User: The target is a helix-turn-helix transcriptional regulator: MQHRNLRAEMAREGITMVDLANFLNVRYATVNEKVNGKYRFYYDEALKIKNRFFPNQSLEYLFANDDSQSNTKESESHDYSAVR

The starting nanobody, numbered sequentially along its chain, is: EVQLVESGGGVVQPGGSLRLSCAASGFTISSFRMSWVRQAPGKGPEWVSSILKSSGIGLYADSVKGRFTISRDNSKNTLYLQMNSLRPEDTALYYCARDLAENGEIDYDYSSQGTLVTVSS

Here is the predicted structure of the unmutated complex.
Amino acid sequence: MQHRNLRAEMAREGITMVDLANFLNVRYATVNEKVNGKYRFYYDEALKIKNRFFPNQSLEYLFANDDSQSNTKESESHDYSAVR
Amino acid sequence: EVQLVESGGGVVQPGGSLRLSCAASGFTISSFRMSWVRQAPGKGPEWVSSILKSSGIGLYADSVKGRFTISRDNSKNTLYLQMNSLRPEDTALYYCARDLAENGEIDYDYSSQGTLVTVSS
């Protein structure tokens, strides 16, 4: 489960998947899959959610996950480590 | 016993204003997401606005953004909808609803009977 803090804050406020879908102008199923970690949020989507619904929470807290991220020393890597 | 009783509907001209009230009893209004929903003649229900539990942030349908304001008064246990710059397409039965919002899903368990808002020239 990728976005435990996001889901906890949604529950605390009573924010629904429909709220996010309407705000992001995407289908409900897409939001549901992203919130449950099947697909990633784009950075701009995550920033919009934070700024609109959780202005007092950091982006890092909301979208933190357990995925190990490794920044190798090699400079030529196309690293998508910000992907959830 | 949970009850929601709305008031403030009526007939106004385009560009006019109305303030709807929804008095809650049997629960604390700030412990729940609360919503306004409207139903125009011959149409299904349309979500208008919600107020979040803890933050009190108001959410709005695109059709009403900038014209409508949701608020609550916790000391009176009452939800409000201030409707400004009203248009004929805002004509509808307006009701308030309590939303359990369980598992990230809309779940209206109680709603008021509704108050009619008619916007006509």
């Amino acid at each position: 489960m990728q976005h435990r803090n996001l889901r906890a804050e949604m529950a605390r406020e009573g924010i629904t998947m429909v709220d996010l879908a309407n705000f992001l102008n995407v289908r409900y199923a897409t939001v549901n899959e992203k919130v449950n970690g099947k697909y990633r949020f784009y950075y701009d989507e995550a920033l919009k959610i934070k700024n609109r619904f959780f202005p007092n929470q950091s982006l890092e807290y909301l979208f933190a996950n357990d995925d190990s991220q490794s920044n190798t020393k090699e400079s030529e890597s196309h690293d998508y480590s910000a992907v959830r | 016993e949970v009850q929601l009783v709305e008031s403030g509907g009526g007939v106004v001209q385009p560009g006019g204003s109305l303030r709807l009230s929804c008095a809650a009893s049997g629960f604390t209004i700030s412990s729940f997401r609360m919503s306004w929903v409207r139903q125009a003649p011959g149409k299904g229900p349309e979500w208008v606005s919600s107020i979040l539990k803890s933050s009190g942030i108001g959410l709005y349908a695109d059709s009403v953004k900038g014209r409508f304001t949701i608020s609550r008064d916790n000391s009176k246990n009452t939800l409000y909808l201030q409707m400004n710059s009203l248009r004929p397409e805002d004509t509808a039965l307006y009701y308030c609803a309590r939303d359990l919002a369980e598992n990230g899903e809309i779940d209206y368990d109680y709603s008021s009977q509704g108050t009619l808002v008619t916007v006509s020239s």

Expert: The structures and binding effects here are predictions, so experiments might show something different.

User: What does K53->G/G104->L/I106->A do to the binder?

Expert: It is predicted to improve binding, and this variant becomes the reference. Binder L104 keeps glycine's backbone hydrogen bond to target M17 and adds a side chain that rests against target R7, M10, A11 and M17. That hydrophobic contact may outweigh the losses, though the changes are not tested separately. Binder G53 gives up hydrogen bonds to target A11 and E13, binder S54 loses its backbone bond to E13, and binder A106 only grazes target T16.

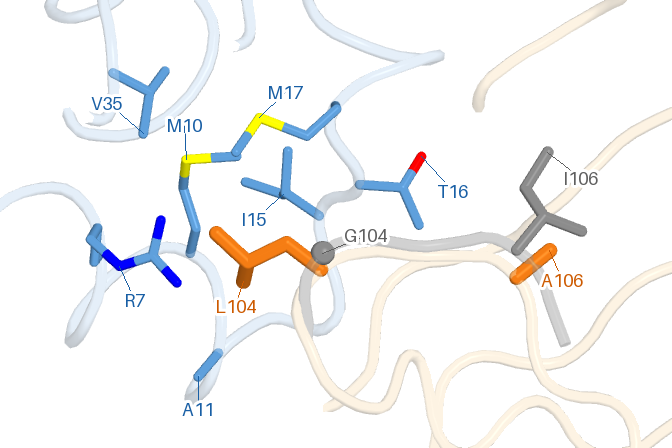
Binder changes G104->L/I106->A near target R7, M10, A11, T16 and M17, with old side chains gray, new ones orange and target residues blue. Each close-up shows one of several predicted models, with close polar atoms joined by dashes; the text follows the consensus of the predictions, so the two can differ.

User: What about L104->Q/E105->T/A106->T?

Expert: Predicted binding is much weaker, so the reference stays. Binder Q104 hydrogen-bonds to the backbone of target R7 but loses leucine's packing against R7 and A11. Binder T105 hardly reaches target Y28, which glutamate both leans on and hydrogen-bonds to. Either loss could matter, while binder position 106 remains marginal to the interface.

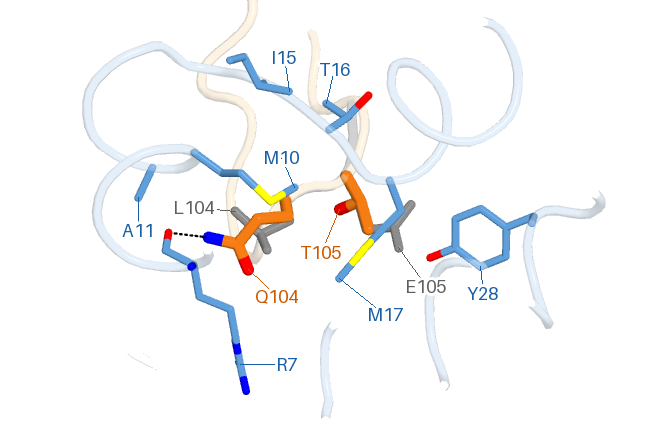
Binder changes L104->Q/E105->T near target R7, M10, M17 and Y28.

User: How does S55->D fare?

Expert: It is predicted to impair binding severely and is not kept. Binder S55 hydrogen-bonds to target E13 through both backbone and side chain, whereas the variant has no reliable placement. A likely reason is repulsion between aspartate and that glutamate.

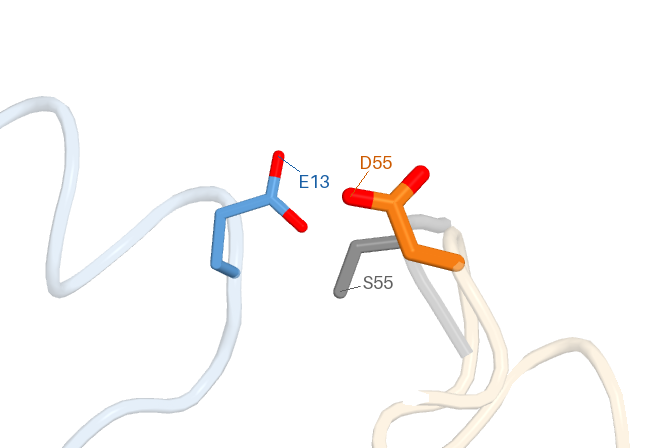
Binder change S55->D beside target E13.

User: And I57->A?

Expert: Predicted binding is weaker, so I57 stays. This binder isoleucine lies against target R52 and F53, while alanine only brushes R52. Binder S55 also loses its backbone hydrogen bond to target E13, suggesting that the larger side chain both covers the target helix and steadies its own loop.

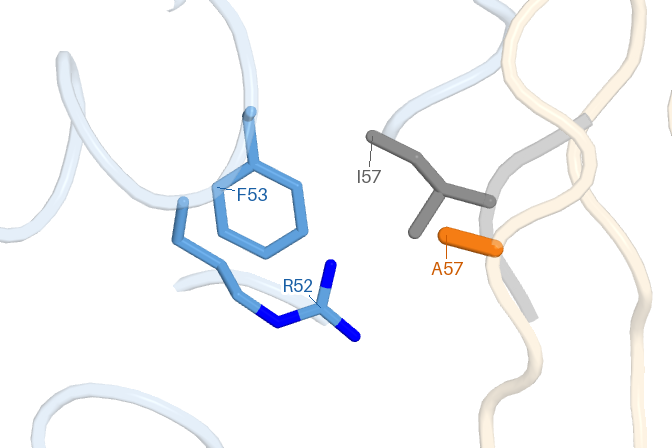
Binder change I57->A beside target R52 and F53.

User: What happens with L104->F?

Expert: Predicted binding is stronger, making this the new reference. Binder F104 retains leucine's contacts with target R7, M10, A11 and M17, including the backbone hydrogen bond, and in this model also reaches target T16. The broad ring probably covers this patch more fully.

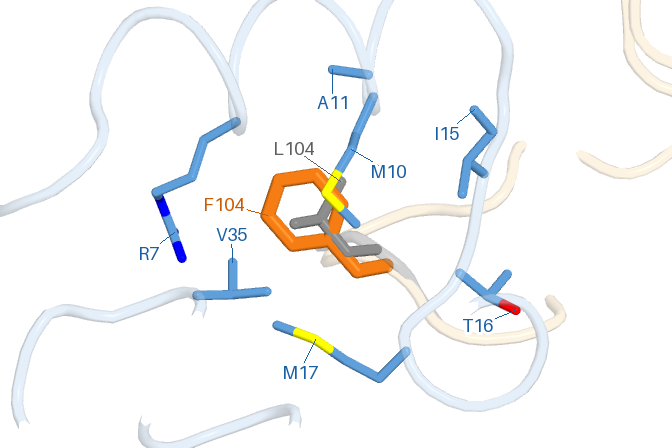
Binder change L104->F among target R7, M10, A11, T16 and M17.

User: What does G53->K do?

Expert: Returning to the starting lysine is predicted to improve binding, and the reference now carries it. Glycine scarcely meets target E13, whereas binder K53 packs against it and forms a hydrogen bond between their backbones. Lysine may restrain the loop and complement the nearby negative charge. That apparently outweighs binder R33 losing its packing against target G14 and binder S54 losing a hydrogen bond to E13.

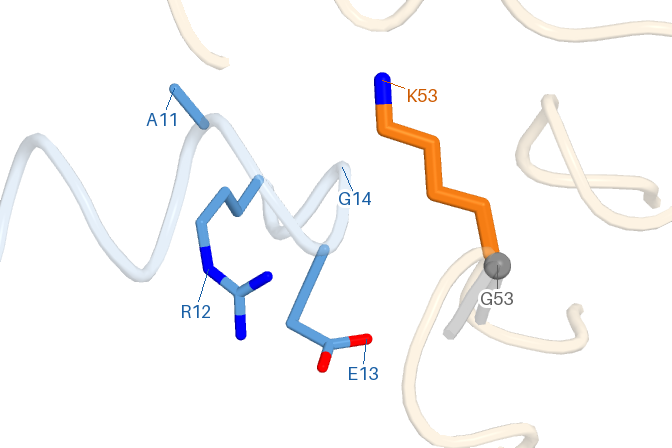
Binder change G53->K near target A11, R12, E13 and G14.

User: How about R33->H/F104->Y/A106->T?

Expert: Predicted binding is far weaker, and none of these is carried forward. In the reference, binder R33 forms a salt bridge with target D19 and a hydrogen bond to the backbone of target G14. The shorter, mostly neutral histidine may supply neither, but the variant cannot be placed reliably, and the combination does not isolate a cause.

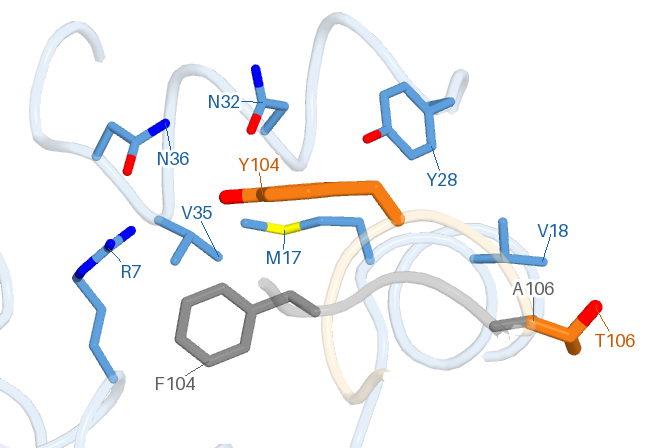
Binder changes F104->Y/A106->T laid onto the reference pose, near target R7, M17 and Y28.

User: And F104->Y alone?

Expert: Predicted binding is essentially unchanged, so F104 remains. Binder Y104 keeps the same contacts and adds a hydrogen bond to the backbone of target R7, with no evident benefit. Either ring seems to suit the patch, which points toward R33->H or A106->T as the trouble in the previous variant.

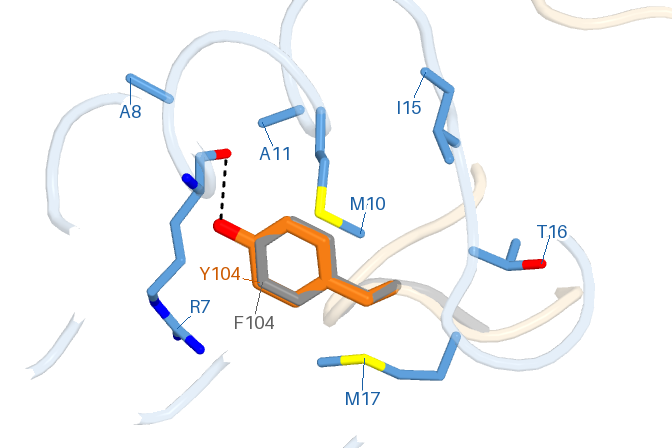
Binder change F104->Y among target R7, M10, A11 and M17.

User: What is the effect of R33->N?

Expert: This change is predicted to impair binding greatly, and the reference holds. No dependable bound arrangement emerges. Asparagine can form hydrogen bonds, but it lacks arginine's charge and probably the reach to engage target D19 and G14 together.

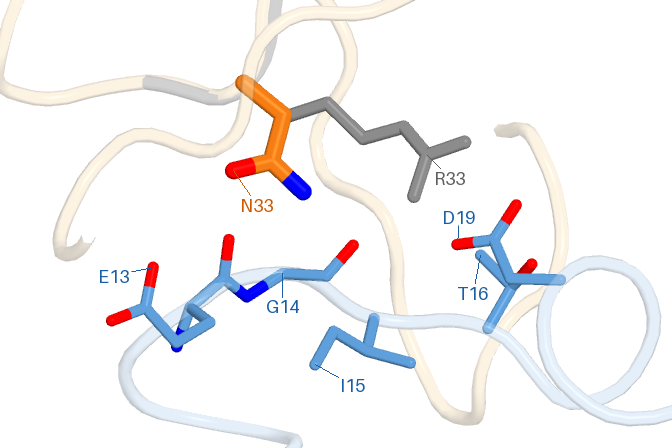
Binder change R33->N laid onto the reference pose, near target G14 and D19.

User: What about L59->W?

Expert: Predicted binding is much weaker, so leucine stays. Binder W59 keeps leucine's contacts with target D19 and F53 and adds target F23, while binder L52 gains contact with target F53. These contacts do not explain the result, though the bulky ring might fit poorly beside the salt bridge to D19.

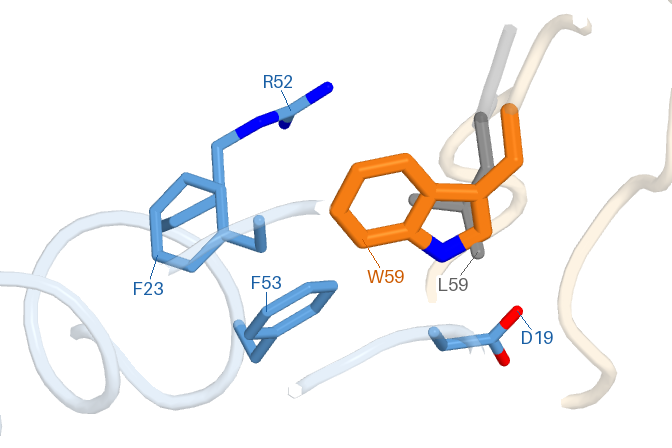
Binder change L59->W near target D19, F23, R52 and F53.

User: How does R33->T/K53->H/L59->R compare?

Expert: The combination is predicted to impair binding sharply and is set aside. It has no trustworthy pose. It replaces the binder's salt-bridge partner for target D19, its lysine against target E13 and its leucine against target F53. Losing R33 could be enough, given the asparagine variant, but the individual effects are unresolved.

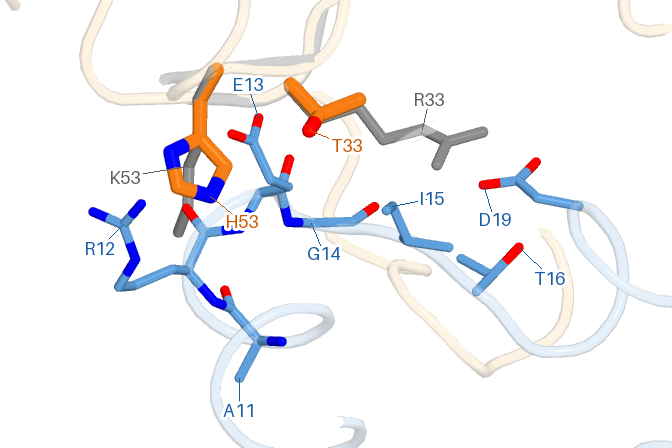
Binder changes R33->T/K53->H laid onto the reference pose, near target E13, G14 and D19.

User: And R33->Y?

Expert: With tyrosine, predicted binding is far weaker, so arginine is retained. The binder again lacks a reliable placement. A large side chain with a hydroxyl apparently cannot replace the flexible, positively charged one that links target G14 and D19.

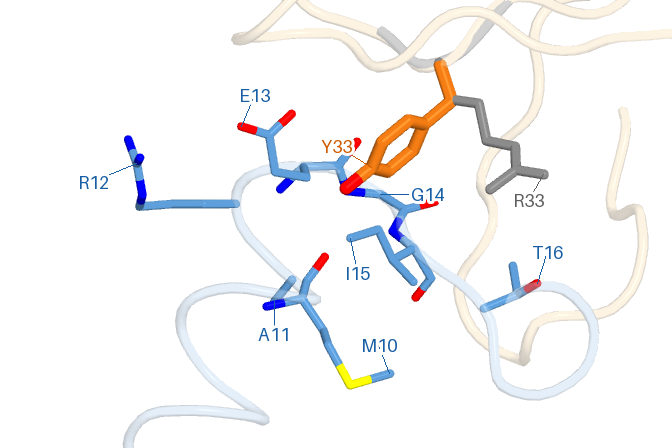
Binder change R33->Y laid onto the reference pose, near target E13, G14, I15 and T16.

User: What does A101->Q do?

Expert: It is predicted to impair binding heavily, leaving the reference as it is. Binder A101 sits against target G14. Glutamine keeps that contact and adds packing and a hydrogen bond at target I15, so the contacts alone do not account for the drop. Possibly a long polar side chain is costly to accommodate so close to the target loop.

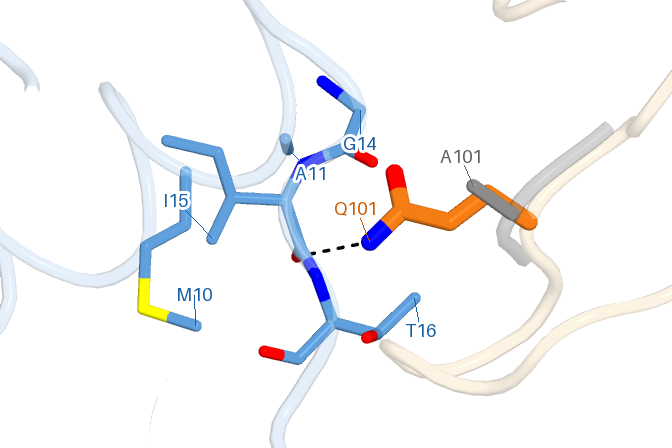
Binder change A101->Q beside target G14, I15 and T16.

User: How about S55->I?

Expert: Predicted binding is weaker, and serine stays. Binder I55 preserves the backbone hydrogen bond to target E13 but trades the side-chain bond for packing against target E13 and F53. Nearby, binder L52 shifts contact from target E13 to F53, and binder S54 gains a hydrogen bond to E13. Together with the aspartate variant, this suggests that a small, neutral hydrogen-bond donor suits the position.

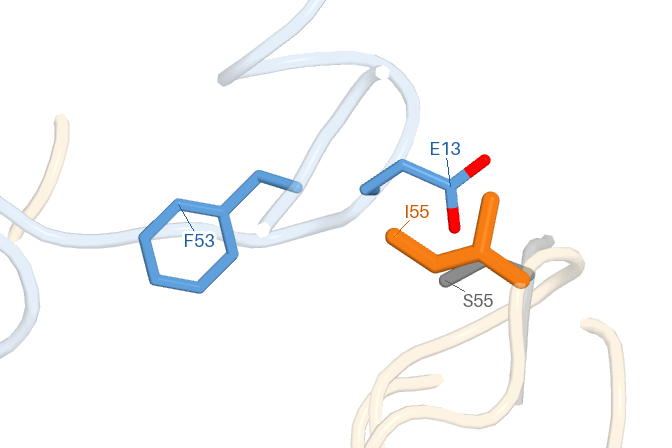
Binder change S55->I beside target E13 and F53.

User: What happens with K53->R?

Expert: Predicted binding is about the same, so the reference keeps lysine. Binder R53 holds the same contacts with target E13 and adds a hydrogen bond to the backbone of target A11, while binder L52 gains contact with target F53. Either long, positive side chain appears adequate.

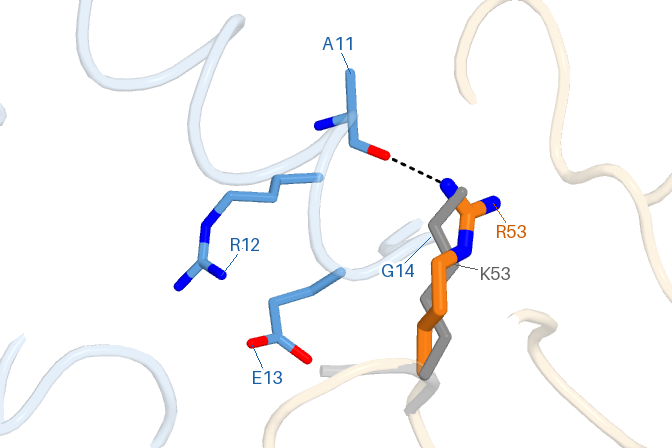
Binder change K53->R near target A11, R12, E13 and G14.

User: And R33->H/S55->E/I57->V?

Expert: This variant is predicted to impair binding severely and is not adopted. The binder takes a different pose, with its H33 against target Y43, its V57 against target L59 and its E55 skimming target L47 and N51. Their former contacts with target G14, D19, E13, R52 and F53 are gone. Removing the salt bridge while bringing a negative charge toward E13 plausibly disfavors the original site, though no single change can be blamed.

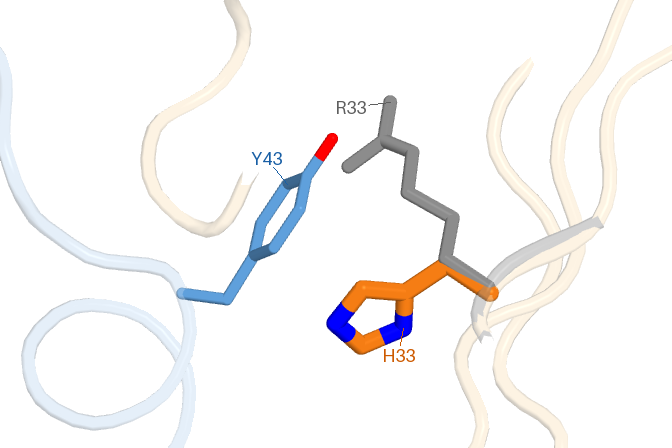
Binder change R33->H near target Y43, with the reference binder laid onto the new pose.

User: Which design is best overall?

Expert: It is the reference reached with G53->K, which differs from the start by G104->F/I106->A. Its predicted binding is far stronger than the start's, and its interface is modelled with confidence.

Its sequence is: EVQLVESGGGVVQPGGSLRLSCAASGFTISSFRMSWVRQAPGKGPEWVSSILKSSGIGLYADSVKGRFTISRDNSKNTLYLQMNSLRPEDTALYYCARDLAENFEADYDYSSQGTLVTVSS

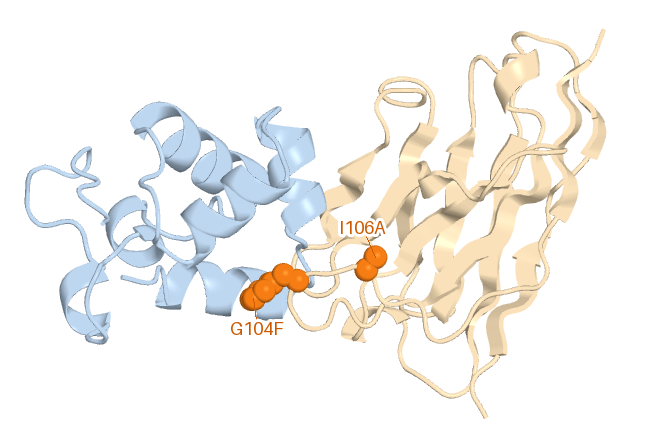
The whole final complex, with the target pale blue, the binder pale orange and the side chains from G104->F/I106->A as orange spheres.

User: What does this target want from a binder?

Expert: The predictions favor an aromatic ring, phenylalanine or tyrosine, at binder position 104 to cover target R7, M10, A11 and M17, and arginine at binder position 33 to engage target G14 and D19. Around target E13, they favor lysine or arginine at binder position 53 and serine at 55. Medium-sized hydrophobic side chains, binder I57 and L59, suit the surface around target F53, and the small binder A101 suits target G14. Binder E105 contacts target Y28 and seems worth keeping, although neither it nor binder A106 is tested alone.

The predictions disfavor replacing binder R33, putting an acidic or bulky hydrophobic residue at 55, trimming 53 to glycine or 57 to alanine, and enlarging 59 to tryptophan or 101 to glutamine. Extra contacts alone do not ensure stronger predicted binding: the side chain's size and charge also need to suit the site.